# Swaps in a nanobody against the phosphocarrier protein HPr

The target is the phosphocarrier protein HPr from Negativicutes.

Target sequence: MEALVTIINKSGVHARPAAMLAQMGRRYTSKITYTAKGITADGKNIIPIINLGLSCGTQVLITAEGDDEQEAIKALSELVNNRFGEHQ

Starting nanobody, numbered sequentially along the chain: QVQLVESGGGLVQPGGSLRLSCVDSRSILSLYDVNWYRQAPGKERELVAALRRSGGTAYADSVKGRFTISRDNAKNTVYLQMRDLKPEDTAVYYCNLTSPDVPGPGPWGQGTQVTVSS

This is the structural model for those sequences.
């Protein structure tokens, strides 16, 4: 299952949002990846996510493959769309 | 060695259509996620369409309903069908291969120019 989302929080995906994505992803058994700029990152590991350089305005493809893929895509997309809980 | 080749670009009037092709002589494209990006002058590359090896598709909002990504396994080819083209679609279009099983950068083609002008 896939979703194409745009990073909308002003600071982008630095260490805290990357940790939130990796931690949320580890709650699911699905294989989770982020793809941006022609690079695929393991969605359960903070460092590859940071290294994607997901600034505000960047498109990222979220993929999840597994029994809980639908729940994973929903949860991860909601984190992005809710600005990782940041006011801006 | 990367041998992705895009083709099918050209000059077209607004409202026109083009079909881009992505082929690779060394890879079986159905085993990969195939991504179409575009880059307009002075701008960053943006993802416009993705076809997952599982068959799922994703599109950027700016091209939804106008662009369709598809695969012909017999020809080992991925297509980007572009309809109702607008001047804003003017860019170099690239195909890119990625895999969920192999994290990291995937190979790129050299690109094909699409120009939409009256």
């Amino acid at each position: 299952m896939e979703a194409l989302v745009t990073i909308i929080n002003k600071s982008g995906v630095h260490a805290r949002p990357a940790a939130m994505l990796a931690q949320m992803g580890r709650r699911y058994t699905s294989k989770i990846t982020y793809t941006a700029k022609g690079i695929t990152a393991d969605g359960k590991n903070i460092i590859p996510i940071i290294n994607l350089g997901l600034s505000c305005g960047t498109q990222v493809l979220i993929t999840a493959e597994g029994d809980d893929e639908q729940e994973a895509i929903k949860a991860l997309s909601e984190l992005v769309n809710n600005r990782f809980g940041e006011h801006q | 060695q990367v041998q992705l080749v895009e083709s099918g670009g050209g000059l077209v009037q607004p409202g026109g259509s083009l079909r881009l092709s992505c082929v690779d002589s060394r890879s079986i494209l159905s085993l990969y996620d195939v991504n179409w990006y575009r880059q307009a002058p002075g701008k960053e590359r943006e993802l416009v369409a993705a076809l997952r090896r599982s068959g799922g598709t994703a599109y950027a909002d700016s091209v939804k309903g106008r662009f369709t990504i598809s695969r012909d396994n017999a020809k080992n080819t991925v297509y980007l069908q572009m309809r109702d083209l607008k001047p804003e679609d003017t860019a170099v279009y690239y195909c890119n291969l990625t895999s969920p099983d192999v994290p990291g950068p995937g190979p790129w083609g050299q690109g094909t120019q699409v120009t939409v002008s009256s």

Every structure here, like every gain or loss in binding, is computed rather than measured.

## L31S/D33Y/T98H/S99N

The mutant L31S/D33Y/T98H/S99N is predicted to bind more weakly than the starting design, which remains the parent. In CDR1, D33 has no lasting contact, whereas Y33 lies against target T63 and E65 and hydrogen-bonds to the latter. In CDR3, position 98 shifts from target G38 to T40, while S31 and N99 hold no contact. Binder R52 gains hydrogen bonds but loses its salt bridge to target E2. Added contacts evidently do not guarantee a net gain.

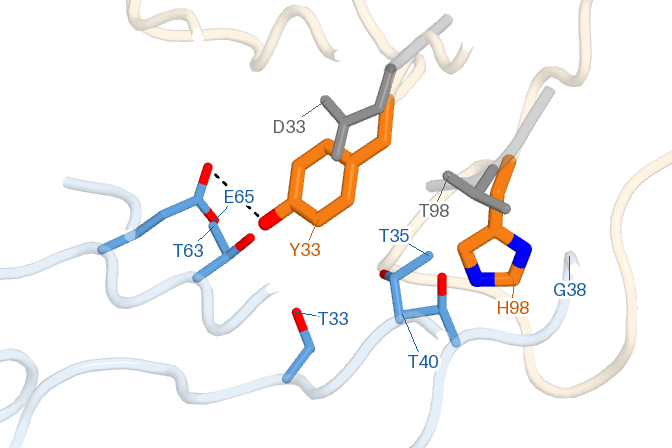
D33Y and T98H near target G38, T40, T63 and E65, with old side chains gray, new ones orange and target residues blue. Throughout, dashed lines are the polar contacts of just the one model drawn; the text goes by what most predictions agree on, which may be fewer bonds.

## G56D/G104S/P105G

With G56D/G104S/P105G, predicted binding is reduced. Binder D56 hydrogen-bonds to the backbone of target M1, but brings a negative charge close to target E2 and E65. Replacing G104 removes a backbone hydrogen bond with target T40, position 105 loses its light touch on target G38 and I39, and framework Y37 lets go of target K37. Charge repulsion and disturbed backbone pairing are both plausible costs.

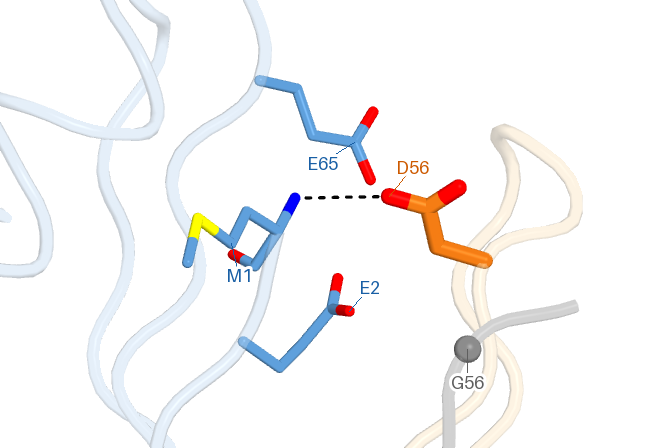
G56D beside target M1, E2 and E65.

## P103F

The single swap P103F makes the modelled interaction stronger. Proline at this CDR3 position only grazes target T40, while phenylalanine rests across T40, A41 and D42 on a target strand. A broad, flat ring can cover both backbone and small side chains, which probably explains the gain. With nothing else changed, the credit belongs to this swap, and the mutant becomes the parent.

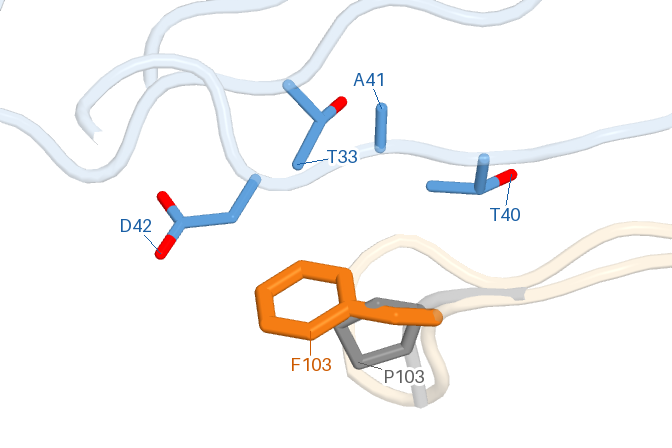
P103F with target T33, T40, A41 and D42.

## S99A/P100S/V102L

S99A/P100S/V102L ranks far worse than the parent. The mutant cannot be placed reliably on the target, so there are no new contacts to read. In the parent, S99 and V102 brush target T40, and P100 brushes target K31, T33 and E65. Such light contacts do not explain so large a loss. Because proline restricts the backbone, a change in CDR3 shape is one possibility.

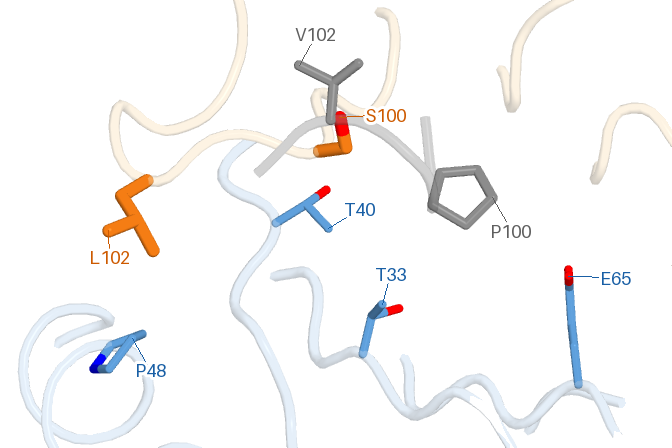
P100S and V102L overlaid on the parent's pose, near target T33, T40 and E65.

## N35L/P100W/V102T

The mutant N35L/P100W/V102T is expected to be a weaker binder. L35 now leans on target T35, and W100 turns proline's light touch into fuller contact with target K31 and E65, including a hydrogen bond to E65. Position 102 still only skims target T40. However, binder D101 loses its salt bridge to target K31, and binder Y37 its hydrogen bond to the target K37 backbone. The new bulk may be accommodated at the expense of more useful polar contacts.

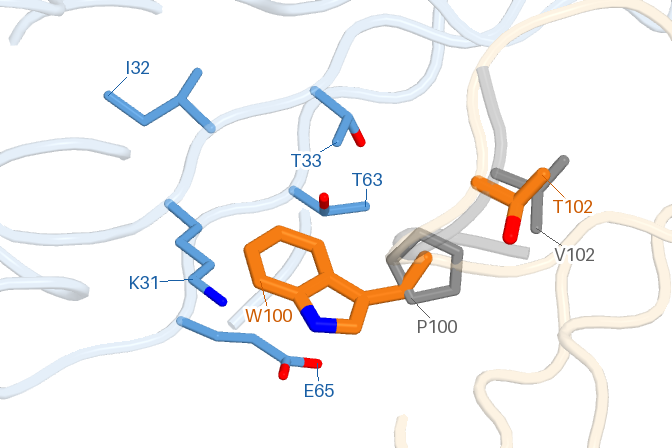
P100W and V102T with target K31, T33, T63 and E65.

## Y32N/D33Y/V102R

Y32N/D33Y/V102R is predicted to bind more tightly, and all three swaps join F103 in the parent. Where D33 makes no stable contact, Y33 hydrogen-bonds to target T33 and sits against target T33, T40 and T63. Tyrosine suits threonines, offering a ring for their methyl groups and a hydroxyl for their polar ends. Neither N32 nor R102 engages the target steadily, and binder R52 trades its salt bridges for contacts with target T35 and L61.

Y33 is the likeliest contributor, but it is not tested alone, and the same swap appears in the first mutant, which ranks worse.

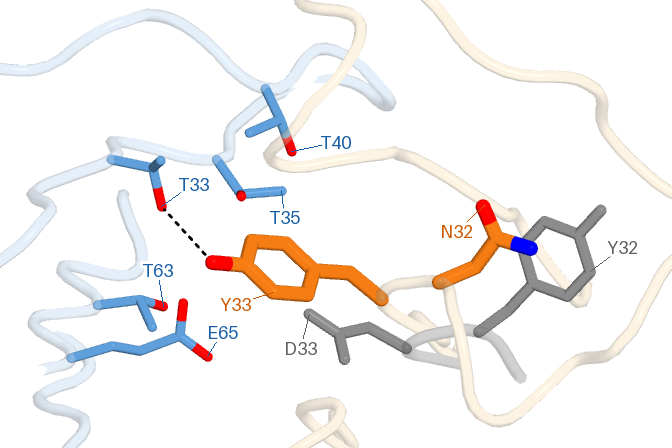
D33Y and Y32N near target T33, T40 and T63.

## Y33N/S54L/S99D/G106P

Predicted binding falls sharply with Y33N/S54L/S99D/G106P, and no dependable bound arrangement emerges. The parent's S54 and S99 make only glancing contacts, but Y33 covers the target's threonines and G106 pairs its backbone with target G38. Asparagine lacks the ring, while proline has neither a backbone NH nor glycine's flexibility. Either swap could account for the loss.

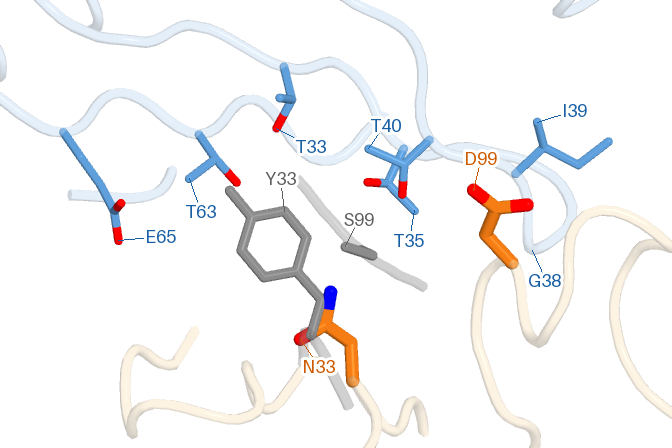
Y33N and S99D with target T33, G38, T40 and T63.

## T98S

T98S alone makes the modelled interaction weaker, so the parent keeps threonine. T98 hydrogen-bonds to target T40 and nestles against target G38, I39 and T40. Serine preserves the hydrogen bond but, lacking the methyl group, loses the close fit. Binder N96 and G106 also lose their interactions with target G38, as P100 does with target K31. In this parent, the methyl group appears to help seat CDR3.

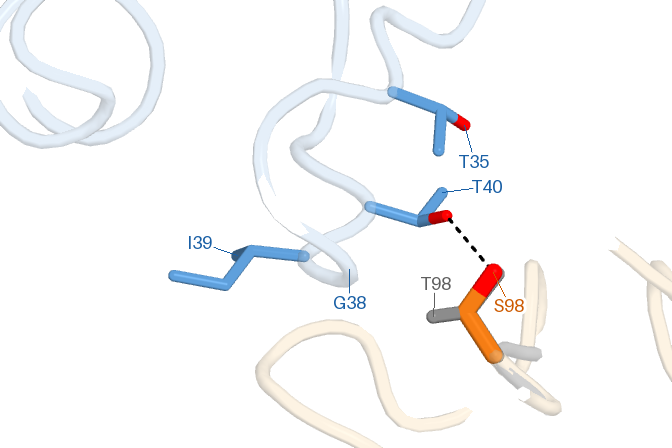
T98S beside target T35, G38, I39 and T40.

## Y33E/S54Y/F103N

Y33E/S54Y/F103N is expected to be a much weaker binder, and its position on the target is uncertain. It replaces the ring on the target's threonines with a charged side chain, and the ring over target T40, A41 and D42 with a small polar one. Losing that coverage is the likely problem. A tyrosine at 54, where serine only skirts target E2 and E65, does not make up for it.

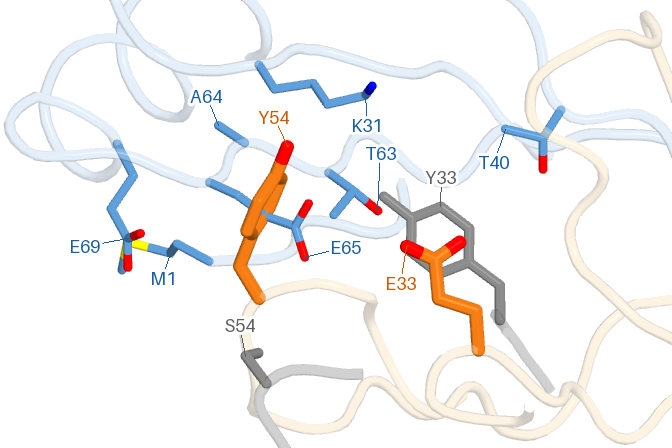
Y33E and S54Y overlaid on the parent's pose, near target M1, T40, T63 and E65.

## Y33V/N35Y/T98H/F103K

The mutant Y33V/N35Y/T98H/F103K ranks far worse and yields no trustworthy complex. Valine is hydrophobic but lacks the reach and hydroxyl of Y33, and lysine has no flat face to match F103. Larger residues also replace N35, which grazes target T35, and T98, which fits closely against target G38 to T40. Lost coverage and crowding may both contribute.

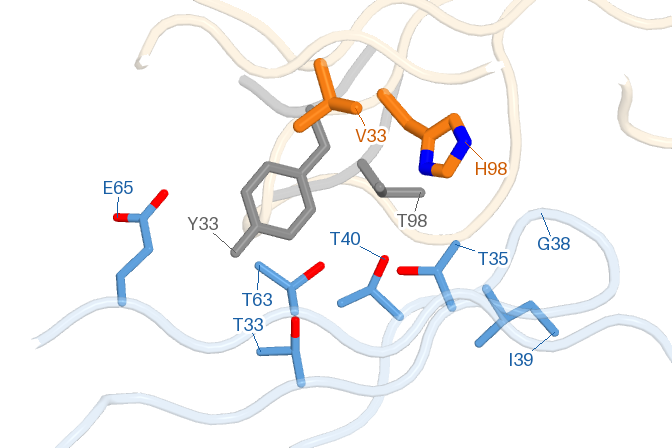
T98H and Y33V with target T33, G38, T40 and T63.

## R53K/Y59I/D101Q/F103N

With R53K/Y59I/D101Q/F103N, the modelled interaction gets much weaker. The parent has salt bridges from R53 to target E65 and from D101 to target K31, and both disappear. K53 keeps the positive charge yet hardly reaches its partner, a reminder that lysine does not always substitute for arginine. Q101, N103 and I59 have no persistent contact, and binder Y33 slips off target T63. The lost charge pairs and lost ring probably add up.

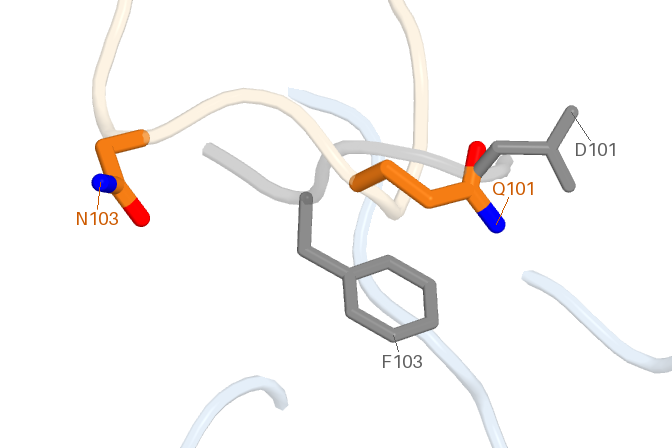
F103N and D101Q, with the parent overlaid on the mutant's pose.

## Y59K/P100V/F103L/G104N

Y59K/P100V/F103L/G104N is predicted to bind far more weakly, with no reliable placement. The parent's Y59 only brushes target L4, so suspicion falls on CDR3. There, P100 contacts target K31, F103 covers target T40 to D42, and G104 pairs with the backbone of target T40. Leucine keeps position 103 hydrophobic, but replacing a proline and a glycine nearby may reshape the whole loop.

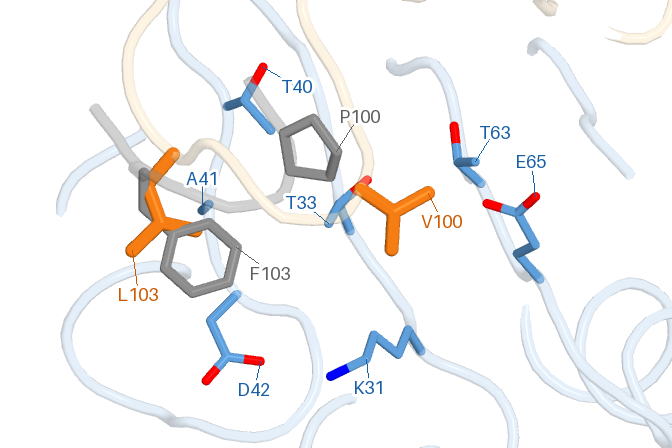
F103L and P100V near target K31, T40, A41 and D42.

## G56P/N96F/P100R

G56P/N96F/P100R greatly reduces predicted binding and leaves the complex unresolved. Arginine would put a positive charge where P100 meets target K31, itself positive. Phenylalanine may be too large for the place where N96 meets target G38, and proline could strain CDR2 near target E2. These possibilities cannot be separated here.

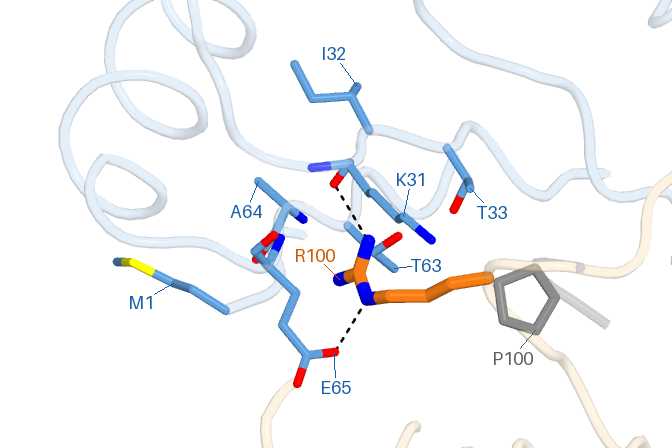
P100R with target K31, T33, T63 and E65.

## R53V/N96D/F103I

The swaps R53V/N96D/F103I give a mutant that ranks far worse, without a credible bound structure. Valine cannot reproduce the salt bridge from R53 to target E65, and aspartate introduces a charge where N96 lies against target G38. Branched isoleucine may also cover the target strand less well than the flat ring of F103.

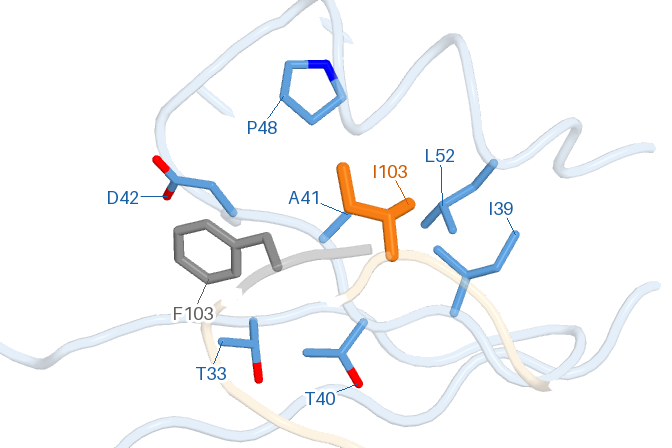
F103I overlaid on the parent's pose, by target T40, A41 and D42.

## Y33T/G56K/Y59W/P105L

Y33T/G56K/Y59W/P105L is expected to be a far weaker binder, and its contacts cannot be assigned with confidence. In the parent, G56, Y59 and P105 touch the target only lightly. Y33 is the substantial contact, and threonine is probably too short to span target T33, T40 and T63 in its place. Altered loop shapes could add to the loss.

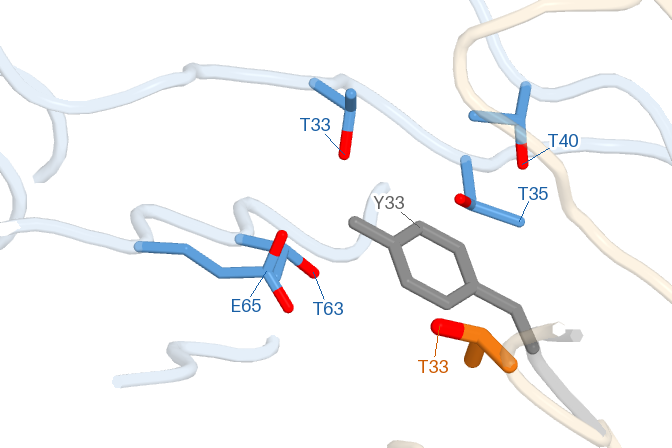
Y33T overlaid on the parent's pose, near target T33, T40 and T63.

## N35R/R53L/T57K

For N35R/R53L/T57K, predicted binding is greatly reduced, and no convincing complex forms in the model. Binder Y33 and F103 are both present, so their rings are not sufficient. Leucine removes the charge that pairs R53 with target E65. Long, charged side chains may also fit poorly where N35 and T57 lightly touch target T35 and E2, respectively.

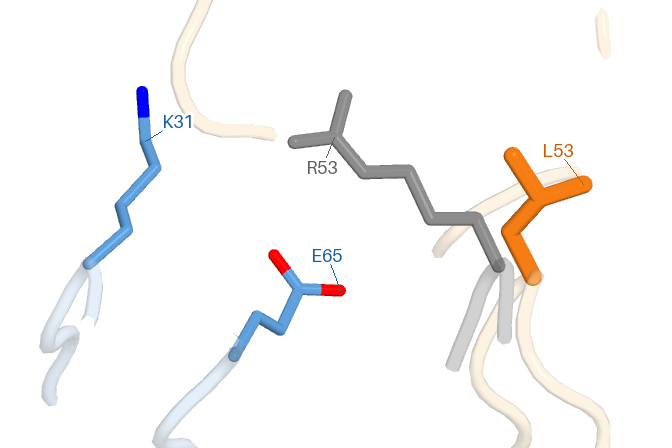
R53L overlaid on the parent's pose, with target K31 and E65.

## L29F/R52S/T98S/S99N

L29F/R52S/T98S/S99N is predicted to bind more tightly, and all four swaps are carried forward. The parent's R52 stretches over target E2, L61 and T63, whereas S52 only grazes E2. Binder Y33 gives up its hydrogen bond to target T33 and its contact with T40, settling against target E2 and L61 and hydrogen-bonding to E2. Shortening residue 52 may free this space for the ring.

F29 has no stable contact, and S98 and N99 touch only lightly. T98S ranks worse alone, so its cost is either outweighed or absent in this setting. No single swap can take the credit.

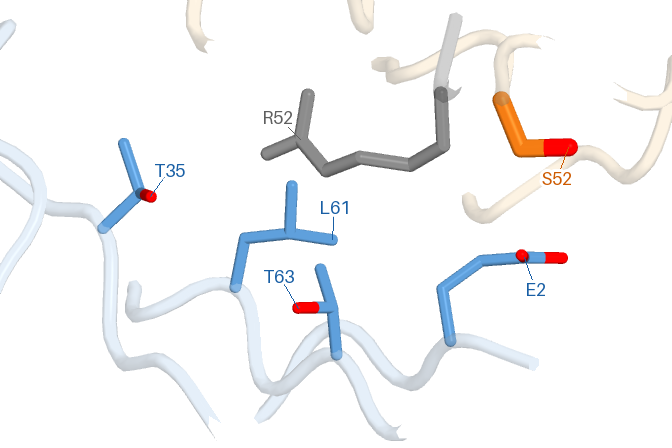
R52S with target E2, T35, L61 and T63.

## L29F/Y32N/D33Y/R52S/T98S/S99N/V102R/P103F

These accumulated swaps make the best design overall, which ranks far better than the start and has a confidently predicted interface.

Final sequence: QVQLVESGGGLVQPGGSLRLSCVDSRSIFSLNYVNWYRQAPGKERELVAALSRSGGTAYADSVKGRFTISRDNAKNTVYLQMRDLKPEDTAVYYCNLSNPDRFGPGPWGQGTQVTVSS

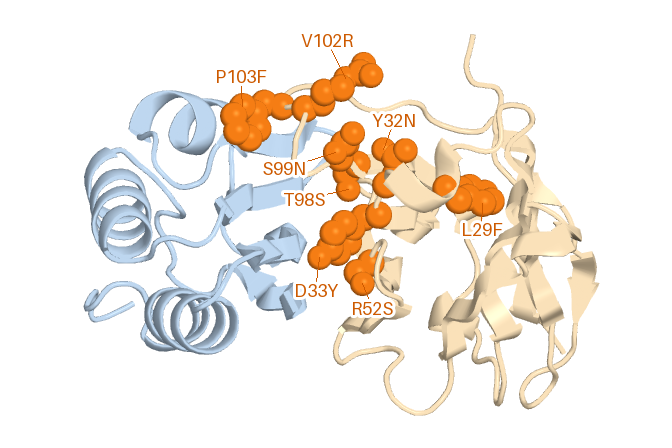
The whole final complex, with the target pale blue, the binder pale orange and side chains that differ from the start as orange spheres.

## What this target wants from a binder

The predictions favor aromatic rings laid over the target's strands. The clearest case is binder F103, which improves the design by itself and finally covers target T33, T40, A41 and D42. Binder Y33 adds a ring over target L61 and T63 and a hydrogen bond to target E2, perhaps helped by a small residue at 52. Every mutant that replaces either ring ranks far worse, though each carries other swaps too.

They also favor complementary charges, with binder R53 facing target E65 and binder D101 facing target K31. Binder G104 and G106 pair their backbones with target T40 and G38, and proline is the preferred residue at 100 among the combinations tried. In the framework, aromatic Y37 and W108 hold the target's K37 and G38 loop, while hydrophobic L47 meets target L4 and L61.

The predictions argue against placing an acid near target E2 and E65, removing the charge pairs at binder 53 and 101, or replacing the CDR3 glycines, although this evidence comes from combined swaps. Extra bulk that adds a contact while displacing established ones is no sure gain.